The target is the UPF0102 protein Pan54_37990 from Planctomycetaceae.

Target sequence: MDLLRWLKQHFHPRLTTGQRGENEAARYLKHRGFKILHRNYKNTFGEIDLIAQDGSQLVFIEVRTRSAEKQGHPAETIGLVKQRKISRTALGYLKYHNPAGLSARFDVVTILWNENAGIDKIDYFPNAFLVTE

Starting nanobody: EVQLVESGGGLVQPGGSLRLSCVGSGRSFSSYSVGWYRQAPGQEPEFLARIFDDGSIRYADSVKGRFTISRDLAKSTVYLQMDYLKPEDTAVYYCNAFRPFSSDDAWGQGTQVTVSS

Co-folded model of the target and the binder:
Amino acid sequence: MDLLRWLKQHFHPRLTTGQRGENEAARYLKHRGFKILHRNYKNTFGEIDLIAQDGSQLVFIEVRTRSAEKQGHPAETIGLVKQRKISRTALGYLKYHNPAGLSARFDVVTILWNENAGIDKIDYFPNAFLVTE
Amino acid sequence: EVQLVESGGGLVQPGGSLRLSCVGSGRSFSSYSVGWYRQAPGQEPEFLARIFDDGSIRYADSVKGRFTISRDLAKSTVYLQMDYLKPEDTAVYYCNAFRPFSSDDAWGQGTQVTVSS
């Protein structure tokens, strides 16, 4: 751990890279006008990082953190097994938390850390995958 | 760090128009997205519109067709044109500058808009 990282951790609440990524994704989505409804939602089928409302749609969001040296389309890195788990978790949520019958979609947010250059980037991919069962 | 000053608020009759201005100062204003929010007494702040650094724009459904956001990068200014104003548009209007991974958002001081007959 370099000195700068140590100083940030020592003088700020301890957060993992994943927790910082989720916080930044939530902040980004709020600035796009989303209303964050749940964070780290869990049920017997799995977990969803963020659940938000975008106008008349419910949005289930997967947040992924990657290094600057690795590139690839984020939707291609979410395998069918994980897509199926997210889909089942979302269907469970909708059963109890969607009385208005809003339509739903799955989005991906990627957070790119660059340890050496200190450059951070956020990319947003709406409708990144379809419901999978 | 960027600093923001809103102006253009005031009293207007229903059906009238106002144009709000958000003037930014500081380095790299063009790299920020700038959005407009409003807050009526006793209510949560409401997102209205945002113009992103690449020029793309997002509107809240509640104001689509009535409000128009625009920017003039040479003047470091973002505008909110508000048409067909209604009494329920009465609020304090704030502009906000955001860049991912900055420590905090920048907010202006607010400008009052009152729509009353």
């Amino acid at each position: 751990m370099d000195l700068l990282r140590w100083l940030k951790q020592h003088f700020h609440p301890r957060l993992t890279t994943g927790q910082r990524g989720e916080n930044e994704a939530a902040r980004y989505l709020k600035h796009r006008g989303f209303k964050i409804l749940h964070r780290n939602y869990k049920n017997t089928f799995g977990e969803i990082d963020l659940i938000a409302q975008d106008g008349s749609q419910l949005v289930f969001i997967e947040v992924r953190t990657r290094s600057a040296e690795k590139q690839g389309h984020p939707a291609e890195t979410i395998g069918l097994v994980k897509q199926r788990k997210i889909s089942r978790t979302a269907l469970g949520y909708l059963k109890y938390h969607n009385p208005a019958g809003l339509s739903a979609r799955f989005d991906v947010v990627t957070i790119l850390w660059n340890e050496n250059a200190g450059i951070d980037k956020i990319d947003y991919f709406p409708n990144a995958f379809l419901v999978t069962e | 760090e960027v600093q923001l000053v809103e102006s253009g608020g005031g009293l207007v009759q229903p059906g009238g128009s106002l144009r709000l201005s958000c003037v930014g100062s500081g380095r790299s204003f063009s790299s920020y997205s700038v959005g407009w929010y409003r807050q009526a007494p006793g209510q949560e702040p409401e997102f209205l519109a945002r113009i992103f650094d690449d020029g793309s724009i997002r509107y809240a459904d509640s104001v689509k067709g009535r409000f128009t956001i625009s920017r003039d990068l040479a003047k470091s200014t973002v505008y909110l044109q508000m048409d067909y104003l209604k009494p329920e548009d009465t609020a304090v209007y704030y502009c906000n500058a955001f860049r991912p991974f900055s420590s905090d958002d920048a907010w202006g001081q607010g400008t009052q808009v009152t729509v009353s007959s």

All structures and binding effects described here are computed, not measured.

What does F to N at position 98, in the binder's CDR3 loop (numbered sequentially), do? The candidate scores below the starting design, which remains the reference, the best design so far. A small polar amide replaces an aromatic ring, but neither binder can be placed reliably on the target, so no contact explains the drop.

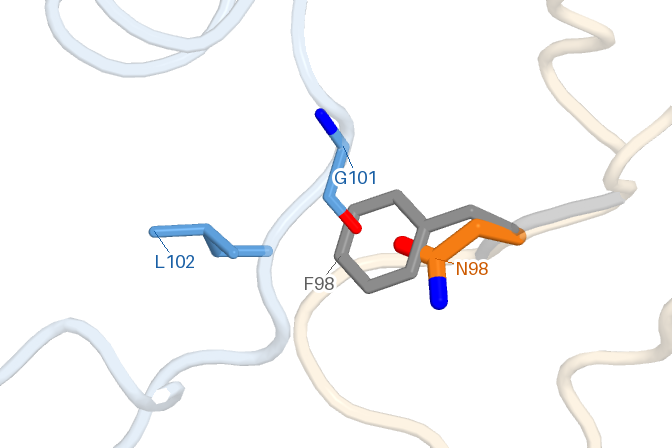
F to N at position 98, overlaid near target G101 and L102, with the old side chain gray, the new orange and the target blue. Only one of the repeated predictions is pictured each time, with dashes for its possible hydrogen bonds; the discussion ignores those that don't recur across predictions.

How does P to V at position 100, also in CDR3, fare? It is predicted to weaken binding. Valine frees a backbone that proline restrains, which may matter, though the binding geometry is uncertain for both.

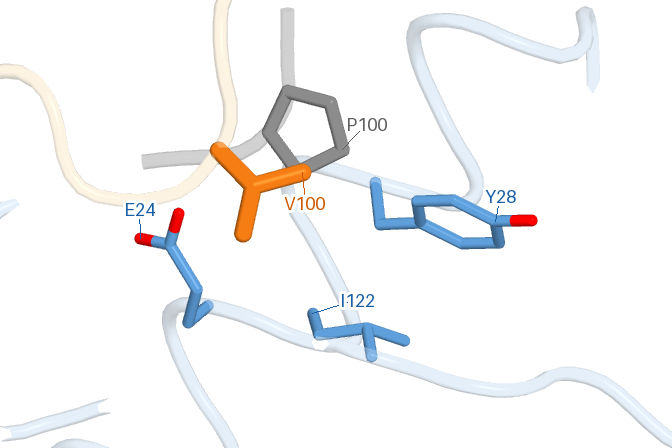
P to V at position 100, with target E24, Y28 and I122.

What about R to F at position 58 in CDR2, with F to V at 98 and D to R at 105 in CDR3? This candidate is inferior by the score. Charge and aromatic bulk both shift, with no dependable contacts to separate their effects.

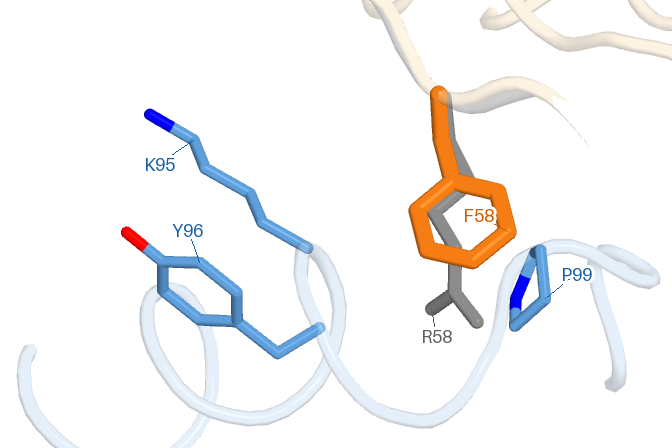
R to F at position 58, overlaid near target K95, Y96 and P99.

What follows from I to T at position 57 in CDR2, F to E at 98 and P to L at 100? The set is predicted to destabilize the complex. CDR3 gives up an aromatic ring and its proline, and the binder's placement stays unresolved.

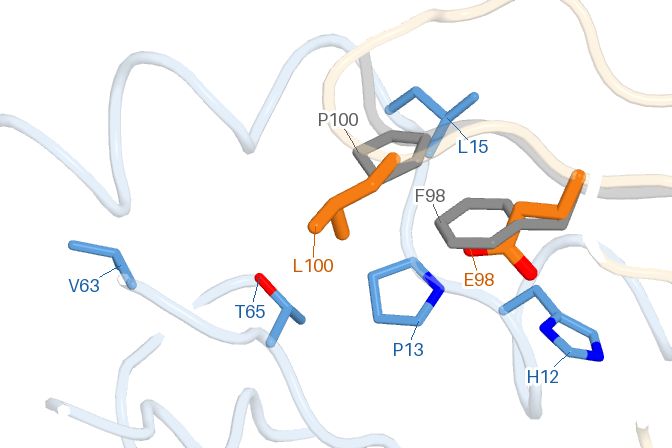
F to E at position 98 and P to L at 100, overlaid near target H12, P13 and L15.

And R to D at position 58, with N to T at 96 and F to K at 101 in CDR3? The candidate scores below the reference. It reverses one charge and adds another, still without a trustworthy binding geometry.

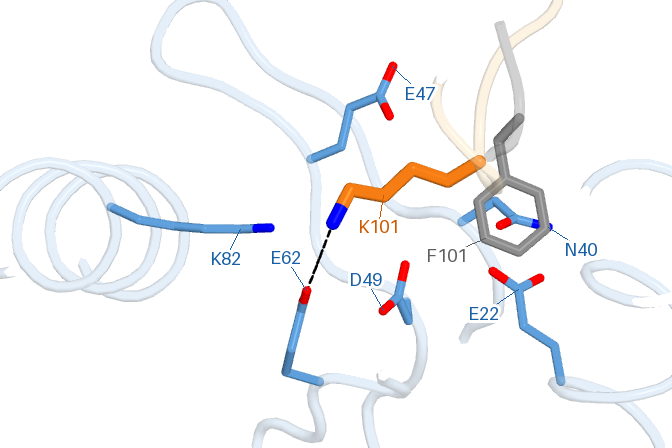
F to K at position 101, overlaid near target E22, E47, D49 and E62.

How do I to T at position 57, F to A at 98 and D to E at 105 compare? Together they are predicted to weaken binding. Alanine strips the ring from 98, but contacts again offer no explanation.

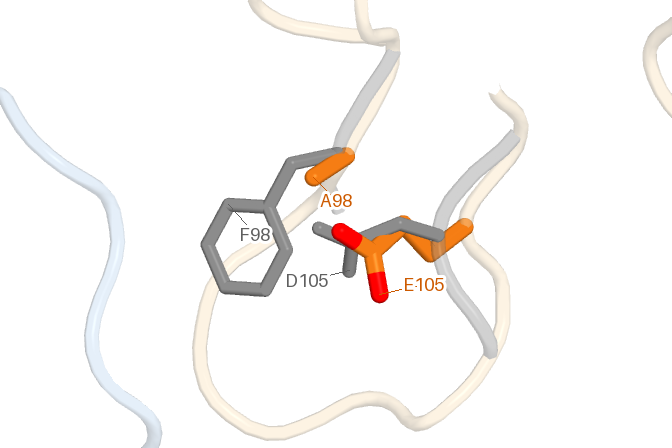
F to A at position 98 and D to E at 105, overlaid with no target residue close enough to draw.

What happens with F to W at position 98? The modelled interface improves greatly, and this candidate becomes the reference. Where F98 gives no reliable placement, the binder now settles with W98 against R27, Y28 and H31 on a target helix. The broader indole probably covers these side chains better than a phenyl ring, which fits the poor showing of candidates with N, V, E or A here.

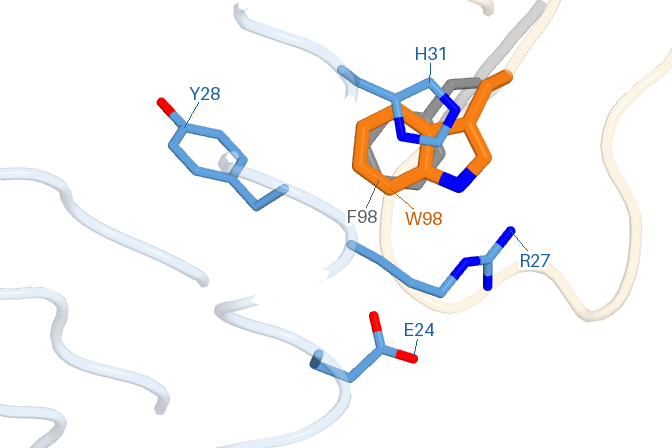
F to W at position 98, with target E24, R27, Y28 and H31.

From there, what do R to M at position 58, W to A at 98 and D to S at 104 in CDR3 do? The modelled interface deteriorates sharply. In the reference, binder R58 forms a salt bridge with target D54 and a hydrogen bond to the backbone of target R32, while binder D104 only grazes target R27. The candidate has no settled position. Losing the indole is a likely cause, though it is not isolated.

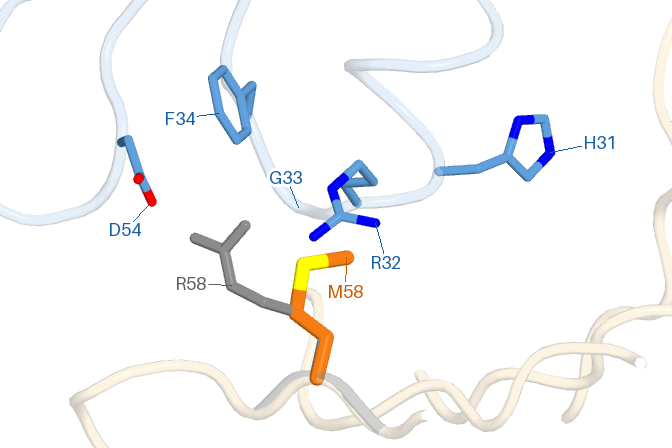
R to M at position 58, overlaid near target H31, R32 and D54.

What if CDR3 takes S to Q at position 103, D to L at 104 and D to T at 105? The candidate scores far below the reference, and its placement becomes uncertain. Binder S103 and D104 merely brush target R27, whereas D105 makes a salt bridge with it and a hydrogen bond to target H31. Removing that carboxylate plausibly costs the most.

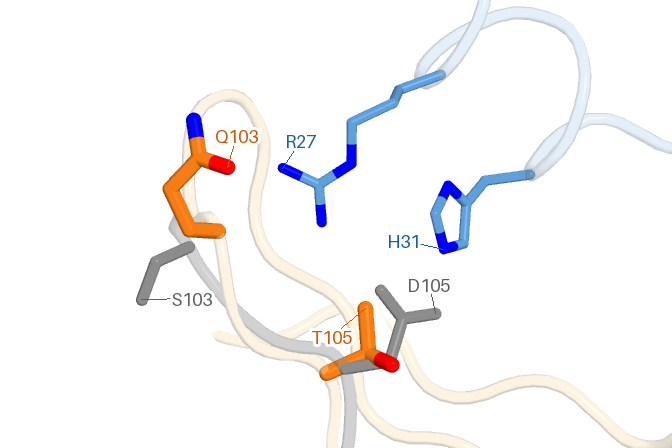
D to T at position 105 and S to Q at 103, overlaid near target R27 and H31.

How about R to Q at position 50 and F to Y at 52 in CDR2, with S to R at 102 in CDR3? They are predicted to destabilize the complex severely. Binder R50 lies against target H31 and hydrogen-bonds to its backbone, F52 rests on target R32, and the S102 backbone bonds to target R27. No clear arrangement survives. Glutamine may be too short, or the new arginine may repel target R27, but the blame cannot be divided.

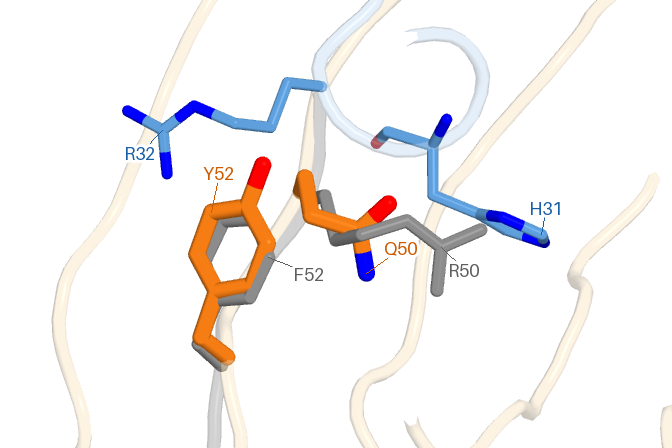
F to Y at position 52 and R to Q at 50, overlaid near target H31 and R32.

What does D to E at position 104 do? The candidate scores about level with the reference, which is kept. Either acid only skims target R27, so the extra methylene seems to have little to act on.

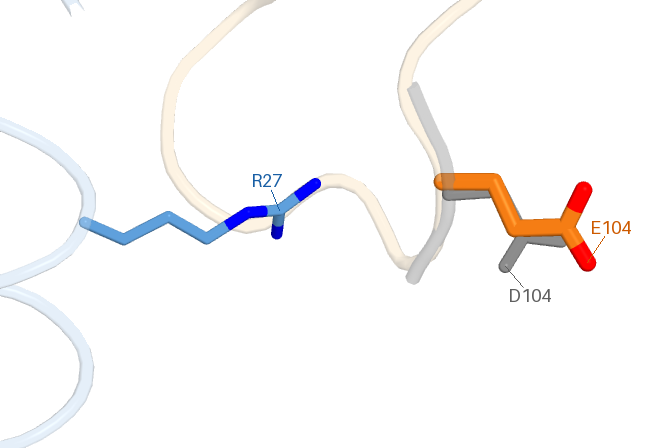
D to E at position 104, with target R27.

What comes of R to P at position 58, S to I at 102 and D to E at 104? The trio is predicted to strengthen binding and is carried forward as the new reference. Position 58 gives up its salt bridge to target D54 and its hydrogen bond to target R32, but also stops holding a positive charge beside that arginine, against which proline now nestles. Binder I102 keeps the backbone hydrogen bond to target R27, and E104 makes no lasting contact.

Elsewhere, binder F52 gains contact with target Y28, and binder S56 gains a hydrogen bond to target R32. Relief of repulsion may let CDR2 sit more snugly, although no single substitution can take the credit.

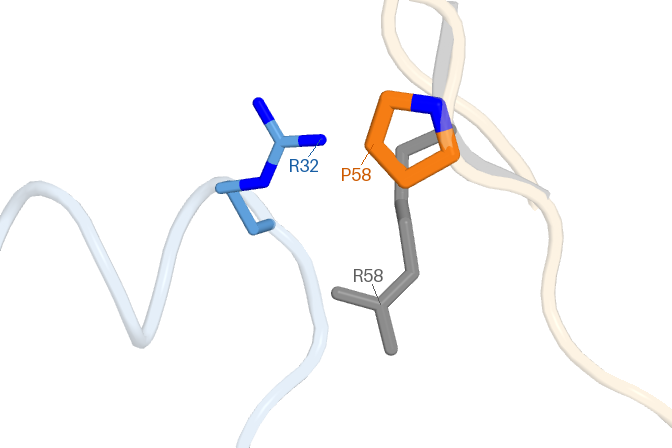
R to P at position 58, overlaid near target R32.

What is the effect of P to G at position 100? The modelled interface deteriorates markedly. Binder P100 leans on I122 in a target strand, and with glycine the binder has no dependable placement. Glycine removes both nonpolar surface and stiffness. Since valine also fares worse in the starting design, proline's particular shape probably matters beyond its hydrophobicity.

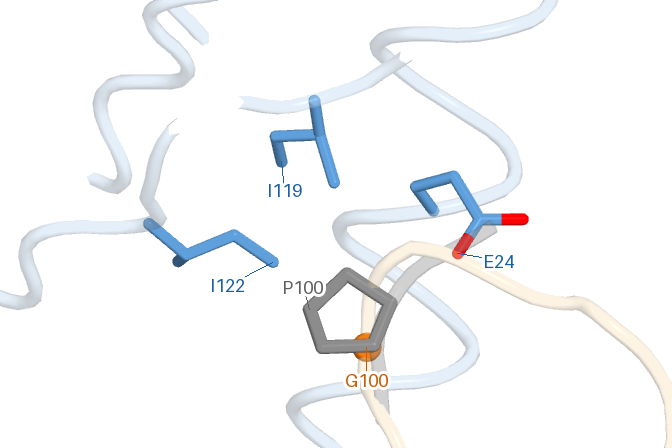
P to G at position 100, overlaid near target E24, I119 and I122.

And F to G at position 52, P to F at 100 and S to W at 103? This candidate is far inferior by the score and cannot be positioned with confidence. It removes the ring that meets target Y28 and R32, replaces the proline against target I122, and adds bulk where serine hardly reaches target R27. Any of these could contribute.

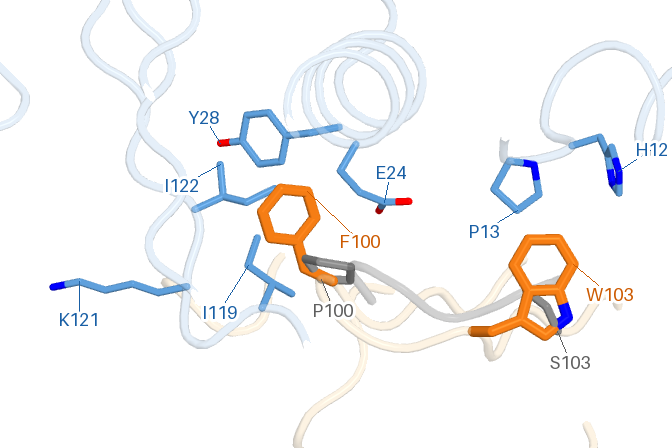
P to F at position 100 and S to W at 103, overlaid near target E24, Y28 and I122.

What results from S to T at position 56 in CDR2, W to V at 98 and D to R at 105? They are predicted to weaken binding greatly, leaving the geometry unresolved. Threonine adds a methyl group where serine bonds to target R32, and valine offers much less surface to the target helix than tryptophan. Arginine puts a positive charge where aspartate pairs with target R27. The latter two look most damaging, though their effects are entangled.

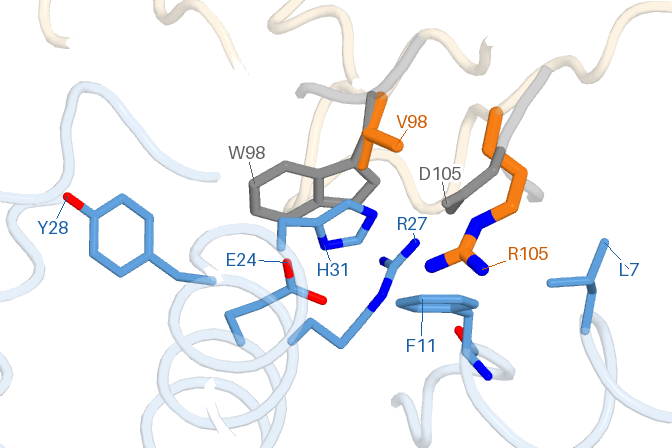
D to R at position 105 and W to V at 98, overlaid near target R27, Y28 and H31.

Where do F to L at position 52, F to G at 101 and D to N at 105 lead? They are predicted to destabilize the complex greatly, and no reliable arrangement remains. In the reference, binder F101 lies against target E24, I111 and I119, and its backbone hydrogen-bonds to that glutamate. Glycine removes this ring, leucine offers no aromatic face to target Y28 and R32, and neutral asparagine cannot form a salt bridge with target R27. All three losses may play a part.

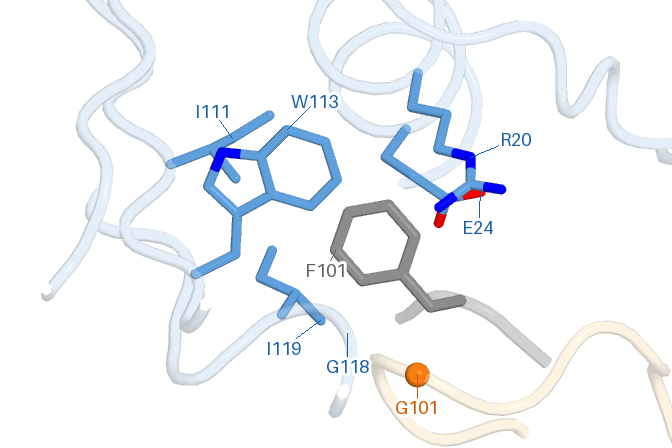
F to G at position 101, overlaid near target E24, I111 and I119.

How does the binder respond to P to R at position 58, E to D at 104 and D to E at 105? It scores far below the reference and loses its defined placement. Arginine displaces the proline resting on target R32, yet binder R58 and D104 both belong to an earlier, well-placed reference. Suspicion therefore falls on glutamate at 105, which may be too long to meet target R27 and H31 as aspartate does. That substitution is not tested alone.

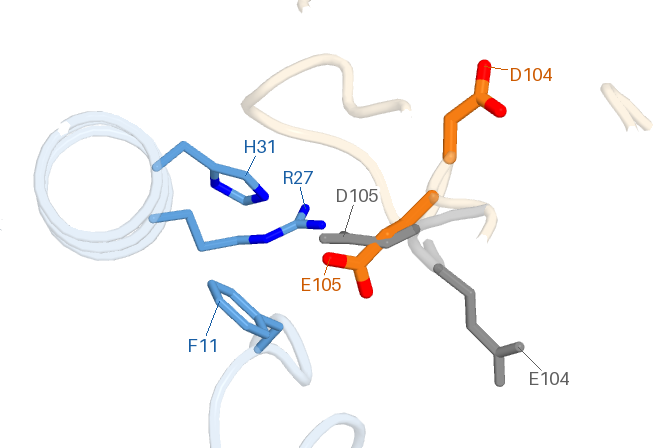
D to E at position 105 and E to D at 104, overlaid near target F11, R27 and H31.

The best design overall combines F to W at position 98 with R to P at 58, S to I at 102 and D to E at 104. It scores far above the starting nanobody, and its interface is predicted with moderate confidence.

Final sequence: EVQLVESGGGLVQPGGSLRLSCVGSGRSFSSYSVGWYRQAPGQEPEFLARIFDDGSIPYADSVKGRFTISRDLAKSTVYLQMDYLKPEDTAVYYCNAWRPFISEDAWGQGTQVTVSS

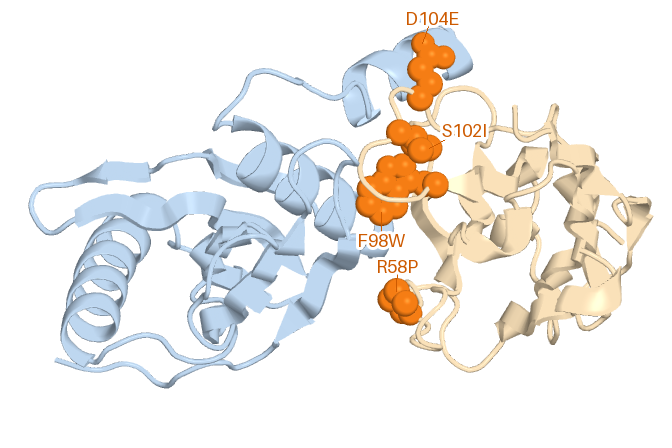
The whole final complex, with the target pale blue, the binder pale orange and the side chains that differ from the start as orange spheres.

The predictions favor a binder that covers the target helix bearing E24, R27, Y28, H31 and R32. The clearest preference is for tryptophan at binder position 98, spanning target R27, Y28 and H31, alongside proline at 100 against target I122. Grouped substitutions suggest keeping phenylalanine at 101 for target I111 and I119, and a short acid, aspartate, at 105 for target R27 and H31. Position 104 accepts either acid.

In CDR2, the favored arrangement has R50 on target H31, with an aromatic ring at 52, a small hydroxyl at 56 and an uncharged proline at 58 around target R32. Binder framework residues Y37, Q39, P45, Y94 and W107 cover target L3, W6, L7 and F11, and binder F47 meets target R32 and G33, though no candidate varies them. The predictions argue against shrinking 98 or replacing the proline at 100 and, less directly, against removing the rings at 52 and 101 or lengthening, neutralizing or reversing the charge of the acid at 105.